The target was a (2Fe-2S)-binding protein from Archaea.

Target sequence: MAKVYIINDDKWVDVPDGENLGKLDGQSSILFACHEGVCGSCLSHIVEGKENLEEPSDYEKQMLEMMGASEDQRLLCITKIKGGEVKVKQ

Starting nanobody sequence: EVQLVESGGGQVETGGSLRLSCQASGSLDSFKILAWFRQRPGKEREFVATIFVRMNYPTYGSSVKGRFTISRDNAKSTVYLQMNSLKPEDTAVYYCYAKAKYSNSWGQGTQVTVSS

A model of the two together, with the target as the first chain:
Amino acid sequence: MAKVYIINDDKWVDVPDGENLGKLDGQSSILFACHEGVCGSCLSHIVEGKENLEEPSDYEKQMLEMMGASEDQRLLCITKIKGGEVKVKQ
Amino acid sequence: EVQLVESGGGQVETGGSLRLSCQASGSLDSFKILAWFRQRPGKEREFVATIFVRMNYPTYGSSVKGRFTISRDNAKSTVYLQMNSLKPEDTAVYYCYAKAKYSNSWGQGTQVTVSS
């Protein structure tokens, strides 16, 4: 089980290894909506554990650039966690 | 903290149009994302439309695409939602939303009621 610390909520959420972080929807205060990377609602800072996430796809990279994302931000709805621990902040 | 104030809501017949406005207390160029969300009766809040500020690129929810248009006026620090061909299913509280690098802001919402 991977673990995601939601800084906004001061809590950990368990997520299966290799799972899409869209699974956090309804389990935290992180805003999800489209689940397709097109609305930007899930854009979040990766505070720790970036190495535990799969690298962004070409599609995610394009969307992050279009929305002017900072280098530490990912679109969680289309981001997979490999395992281990990650801390995120919205 | 940025304040967002919506206006322009009201009652309209099916097939009608409304334009919602959202005035921000600061420059729109300070945001990454400007958006409209809505919450229909008994439903979860849902995405309606977004502008990616850097590229001035709009995206839309599938239920409103082709009928709604998001836009902005930087001089007035205002985001708009033009809603055409309204349906009873569009009845909701509409919220303005802005995402900056380290903050998110919501408006208080404006009611839109579409009568059959």

All structures and binding effects described here were computed, and would need to be confirmed by experiment.

The first variant carried p.Tyr57Leu in CDR2 of the binder (numbering is sequential along each chain). Tyr57 rested against the target's Met66. The variant was predicted to bind more weakly than its parent, the best design up to that point, and was dropped. It could not be placed reliably on the target, so its contacts were unknown. Leucine is hydrophobic too, but it may have lacked the reach and flat face with which an aromatic ring covers a methionine.

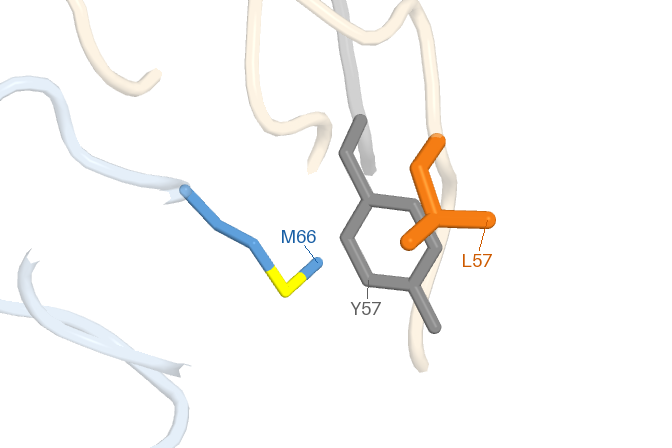
The p.Tyr57Leu change beside target Met66, with the old side chain in gray, the new one in orange and target residues in blue. Here and below, any dashes link polar atoms that lie close in one sampled model; the description keeps to bonds found in a majority of the models.

The change p.Phe52Met replaced a CDR2 ring that lay among the target's Val38, Cys39, Met63, Met66 and Met67. The predicted effect was negative, and Phe52 stayed. No dependable binding arrangement emerged. A plausible reading is that this patch, itself rich in flexible methionines, was better filled by a broad, rigid ring than by another slender chain.

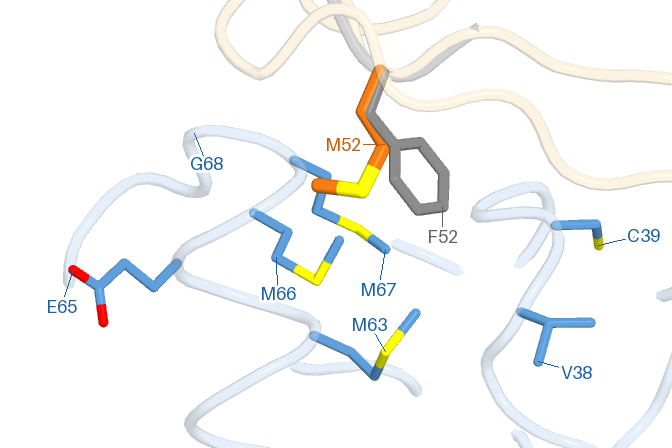
The p.Phe52Met variant laid onto the parent's pose, with target residues including Val38, Cys39, Met63, Met66 and Met67.

In the same loop, p.Met55Pro altered a residue that touched target Met66. Predicted binding was weaker, and the parent was kept. The variant's position on the target was uncertain. Proline is short, restricts the backbone and has no amide hydrogen, so it may have both lost the contact and distorted the CDR2 turn.

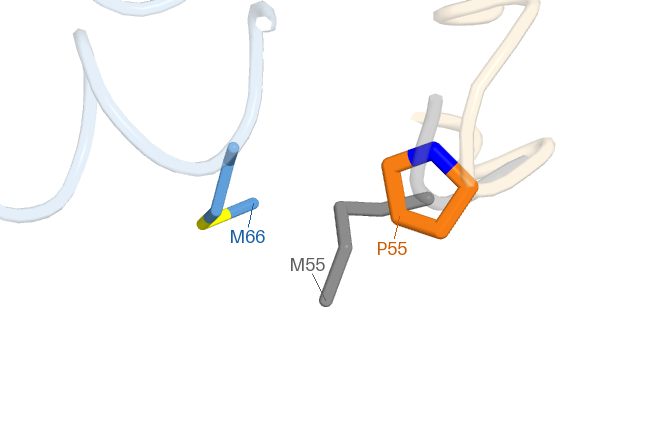
Binder position 55 with the p.Met55Pro change, next to target Met66.

With p.Phe52Pro, the ring that bridged target Val38 and Cys39 and the three helical methionines was exchanged again. This variant was predicted to bind more weakly and was set aside. It gave no trustworthy model of the complex. Proline might have strained the backbone, but since methionine had also fallen short here, loss of the large aromatic surface was the simpler shared explanation.

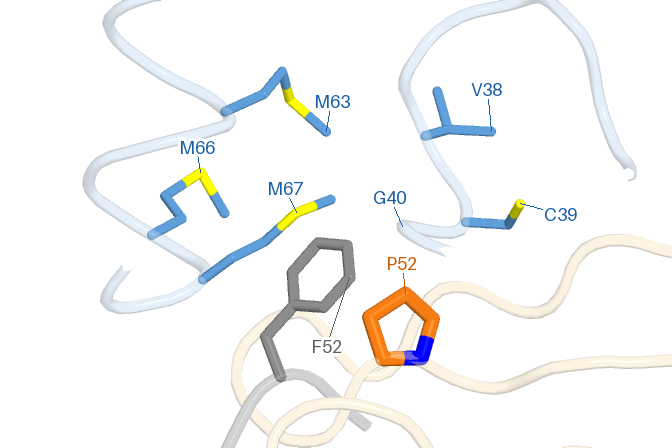
The p.Phe52Pro change among target Val38, Cys39, Gly40, Met63, Met66 and Met67.

The double change p.Thr50Glu/p.Tyr102Arg involved two loops. In CDR2, Thr50 touched target Cys39 and hydrogen-bonded to its backbone, while in CDR3, Tyr102 lay against target His45. Together they had a negative predicted effect, and neither was retained. The new contacts could not be established. Burying a charged glutamate near Val38 and Cys39 of the target could have been costly, as could losing the tyrosine ring, but the two effects could not be separated.

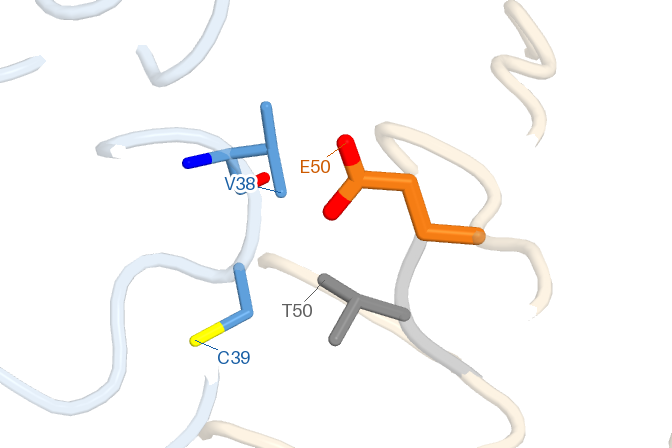
The p.Thr50Glu change from this pair, with target Val38 and Cys39.

Another variant, p.Tyr57Asn, put a small amide in place of the CDR2 ring that covered target Met66. Predicted binding was weaker than the parent's, so the tyrosine remained. How the variant would sit on the target was unresolved. Both a nonpolar and a polar replacement had now fared worse, which suggested that the size and shape of the ring mattered.

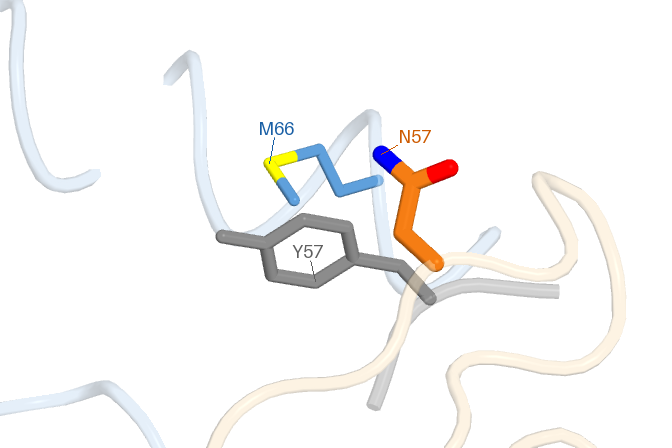
Target Met66 and the binder's p.Tyr57Asn change.

The change p.Met55Tyr introduced an aromatic side chain where the CDR2 methionine had contacted only target Met66. The variant was predicted to bind more tightly and became the new parent. Tyr55 kept the Met66 contact, and it also lay against target Glu65 and hydrogen-bonded to it. Elsewhere, binder Phe52 lost contact with target Val38, and binder Arg54 lost its hydrogen bond to the Glu65 backbone. The gain probably outweighed these losses because tyrosine offers both a nonpolar face and a polar tip, suiting a helix where methionine adjoins glutamate. Proline had offered neither that reach nor that tip.

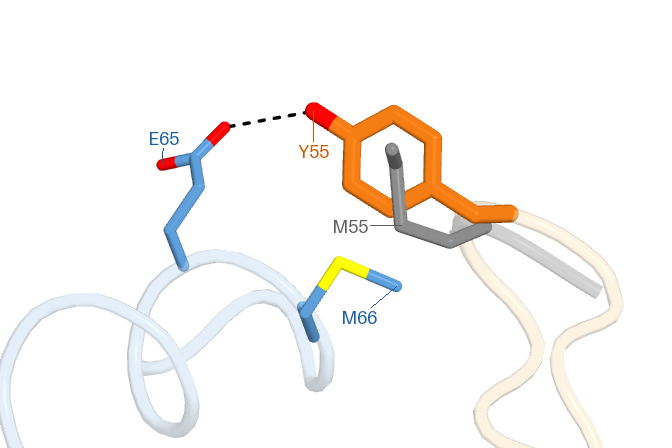
The p.Met55Tyr change alongside target Glu65 and Met66.

On this parent, p.Thr50Val/p.Tyr97His altered CDR2 and CDR3 together. Thr50 now only grazed target Cys39, and Tyr97 leaned on target Leu31. The predicted effect was strongly negative, and the pair was discarded. No reliable placement was found. Valine resembles threonine in shape but lacks its hydroxyl, and histidine is shorter and more polar than tyrosine. Either difference, or both, could have been responsible.

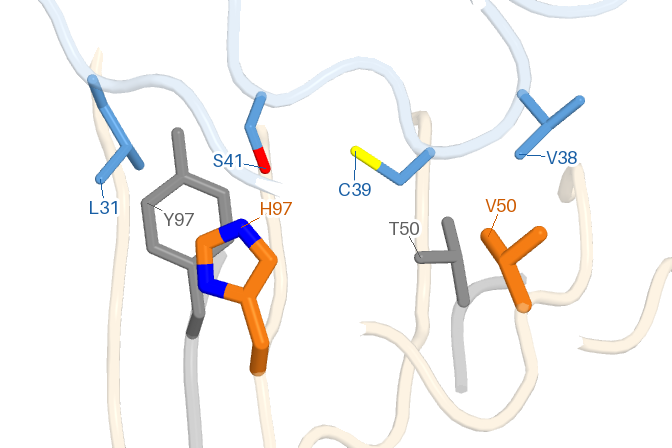
The p.Thr50Val/p.Tyr97His changes with target Leu31, Val38, Cys39 and Ser41.

In p.Thr59Leu/p.Asn104Gln, two side chains were lengthened. Thr59 in CDR2 had hydrogen-bonded to the backbone of target Val38, whereas Asn104 in CDR3 made only glancing contact with target Gln90. Predicted binding was much stronger, and both changes were carried forward. Leu59 reached target Met63. Gln104 settled against target Leu31 and Ser41, hydrogen-bonding to both the backbone and the side chain of the serine.

The whole binder also shifted. Its Ile33 gained contact with target Cys39, and its framework Phe37 with Cys34 and Cys39, while its Lys32 gave up hydrogen bonds to the target's Gly68 backbone, Ser70 and Gln73. A nonpolar contact on the helix and a longer amide reaching the loop may together have favored the new seating, but neither change was tested alone.

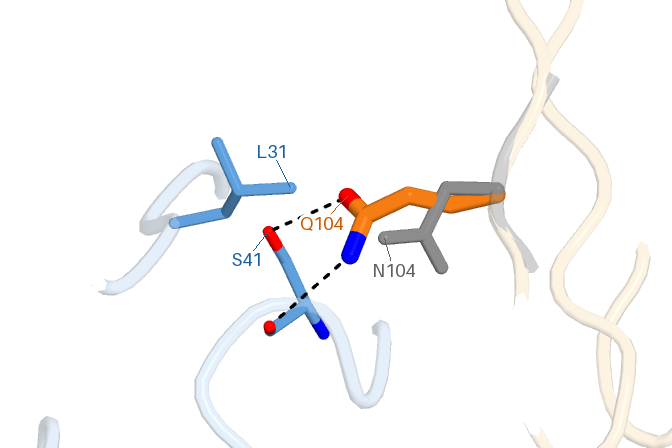
The p.Asn104Gln change near target Leu31 and Ser41, with the previous binder laid onto the new pose.

The change p.Lys99Arg kept the positive charge of a CDR3 residue that now rested on target Gly40. This variant was predicted to bind much more weakly, and Lys99 was retained. Yet Arg99 touched both Gly40 and Leu43 of the target and hydrogen-bonded to their backbones. Binder Lys32 regained its bond to the target's Gly68 backbone, binder Phe47 met target Cys34, and binder Leu59 moved from target Met63 to Val38. These contacts did not explain the large loss. The bulkier guanidinium group may have been hard to accommodate, and extra contacts were evidently no guarantee of a better prediction.

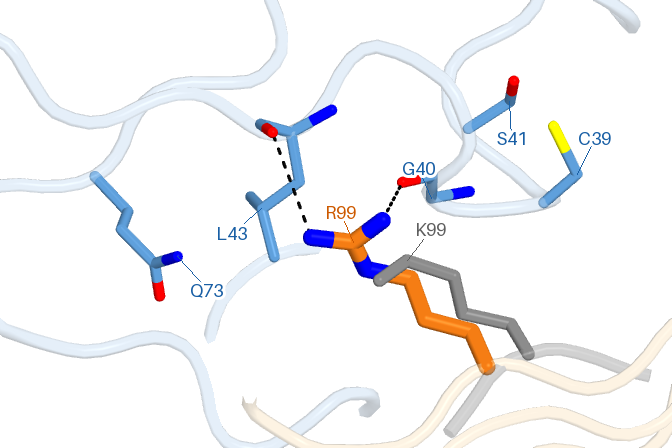
The p.Lys99Arg change with target Cys39, Gly40, Ser41, Leu43 and Gln73.

Back in CDR2, p.Leu59Phe enlarged the side chain that touched target Met63. Predicted binding was essentially unchanged, and the parent kept its leucine. Phe59 lay against target Val38 instead. One nonpolar contact had apparently been traded for another of similar worth, suggesting some freedom of shape at this position.

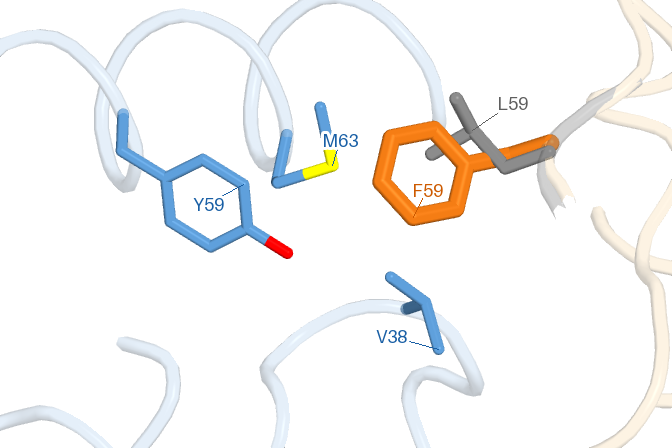
The binder's p.Leu59Phe change with the target's Val38, Tyr59 and Met63.

The variant p.Arg54Lys exchanged one basic residue for another in CDR2. Arg54 formed a salt bridge with target Glu65 and, in this parent, again hydrogen-bonded to its backbone. The predicted effect was about neutral, so the change was not adopted. Lys54 preserved the salt bridge without the backbone bond, which implied that this bond added little as long as the charges were paired.

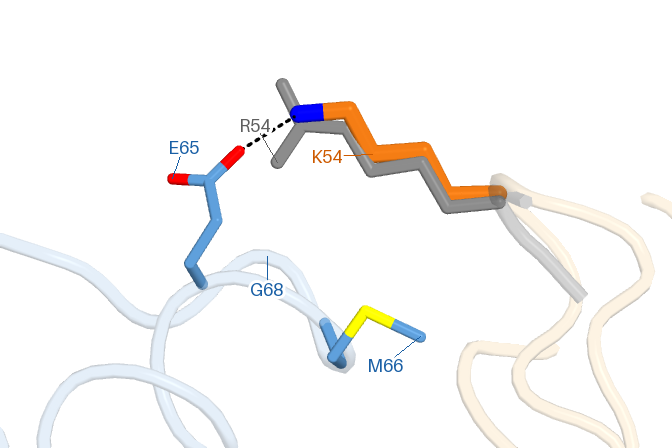
Target Glu65, Met66 and Gly68 around the p.Arg54Lys change.

With p.Tyr57Gly, the CDR2 residue lying on target Met66 became the smallest amino acid. Predicted binding was far weaker, and Tyr57 stayed. The complex could not be modelled with confidence. Glycine removes the side chain entirely and can loosen a loop, which might explain a larger penalty than leucine or asparagine had incurred, although those were made on an earlier parent. All three pointed to a role for the ring.

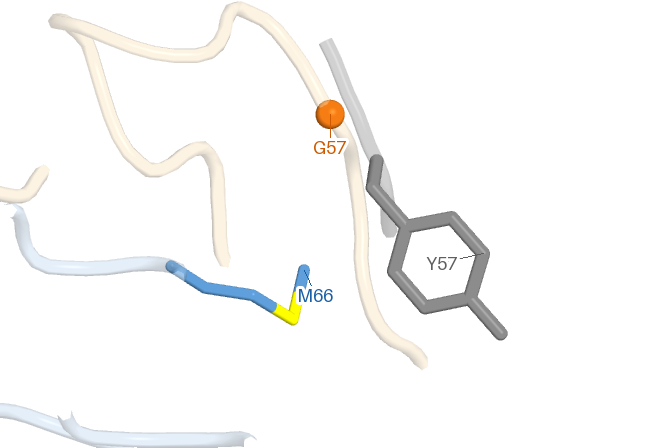
The p.Tyr57Gly change opposite target Met66.

The change p.Tyr97Phe removed a single hydroxyl from CDR3. In the shifted pose, Tyr97 rested on target Cys39 and hydrogen-bonded to the backbones of Cys39 and Ser41. The predicted effect was large and negative, and the parent stood. Phe97 still touched Cys39 but could make neither bond, and binder Gln104 also lost its bond to the Ser41 backbone. The hydroxyl therefore seemed to anchor a small polar network. Backbone groups covered by a binder lose access to water, and a bare ring gives them no partner in return.

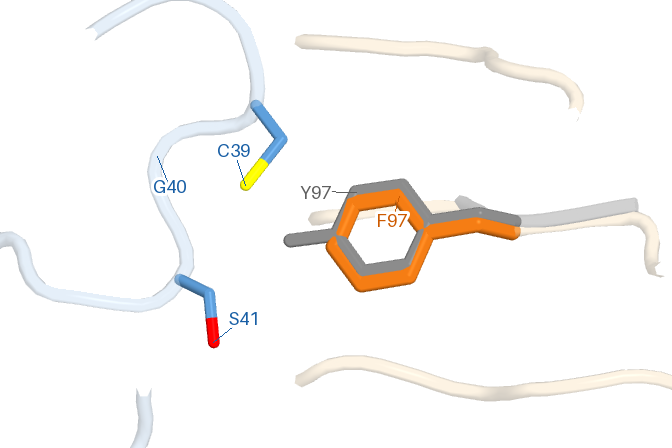
The p.Tyr97Phe change beside target Cys39, Gly40 and Ser41.

The pair p.Leu59Asp/p.Gln104Leu made a nonpolar CDR2 position charged and a polar CDR3 position nonpolar. Leu59 had touched target Met63, and Gln104 had contacted target Leu31 and Ser41, with hydrogen bonds to the latter. The variant was predicted to bind more weakly and was not kept. Asp59 merely brushed target Val38. Leu104 retained both neighbors but made no hydrogen bonds, and binder Phe52 lost contact with target Met67. Poorer packing on the helix, the missing bonds to Ser41, or both could have accounted for the result.

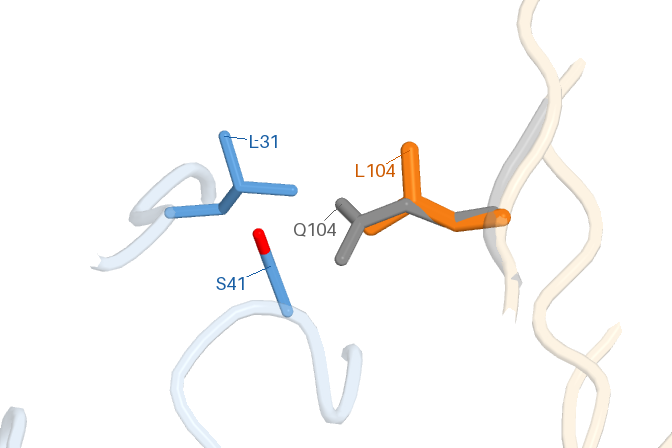
The p.Gln104Leu change from this pair, with target Leu31 and Ser41.

In CDR1, p.Ile33Val shortened by one carbon a side chain that touched target Cys39 and Met67. The predicted effect was positive, and the change was kept. Val33 touched the same two residues, so the contacts offered no clear explanation. The smaller branched side chain may simply have fitted more easily between the target's loop and helix.

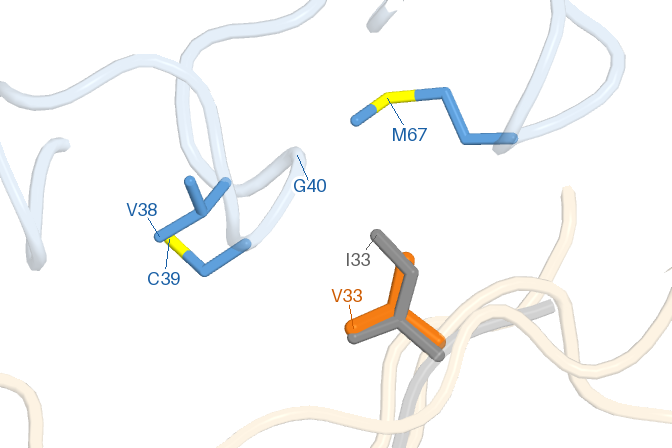
The p.Ile33Val change with target Val38, Cys39, Gly40 and Met67.

That variant was the best design overall. It carried p.Ile33Val/p.Met55Tyr/p.Thr59Leu/p.Asn104Gln, had a confidently modelled interface, and was predicted to bind much more tightly than the starting nanobody.

Final sequence: EVQLVESGGGQVETGGSLRLSCQASGSLDSFKVLAWFRQRPGKEREFVATIFVRYNYPLYGSSVKGRFTISRDNAKSTVYLQMNSLKPEDTAVYYCYAKAKYSQSWGQGTQVTVSS

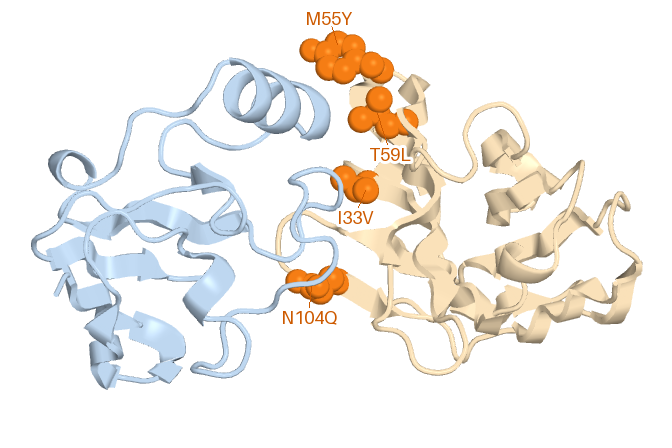
The whole final complex, with the target in pale blue, the binder in pale orange and the side chains that differ from the start as orange spheres.

The predictions favored a binder that treated two parts of this target differently. Against the helix bearing Met63, Met66 and Met67, they favored aromatic rings at binder positions 52, 55 and 57, with a nonpolar residue at 59, where leucine and phenylalanine did about equally well. The helix's Glu65 was met by a hydrogen bond from binder Tyr55 and by a positive charge at 54, from either arginine or lysine.

Along the target loop from Val38 to Ser41, they favored well-placed hydrogen-bonding groups, most clearly the hydroxyl of binder Tyr97, accompanied by Gln104 and Thr50, whose separate contributions were not isolated. A compact valine suited binder position 33, and the framework rings Phe37, Phe47 and Trp106 covered nearby nonpolar surface, though they were never varied. The predictions argued against giving up the rings at binder positions 52 and 57, placing proline at 52 or 55, removing the hydroxyl at 97, or replacing Lys99 with arginine. Acidic residues at 50 and 59 also looked unfavorable, although each was seen only alongside a second change.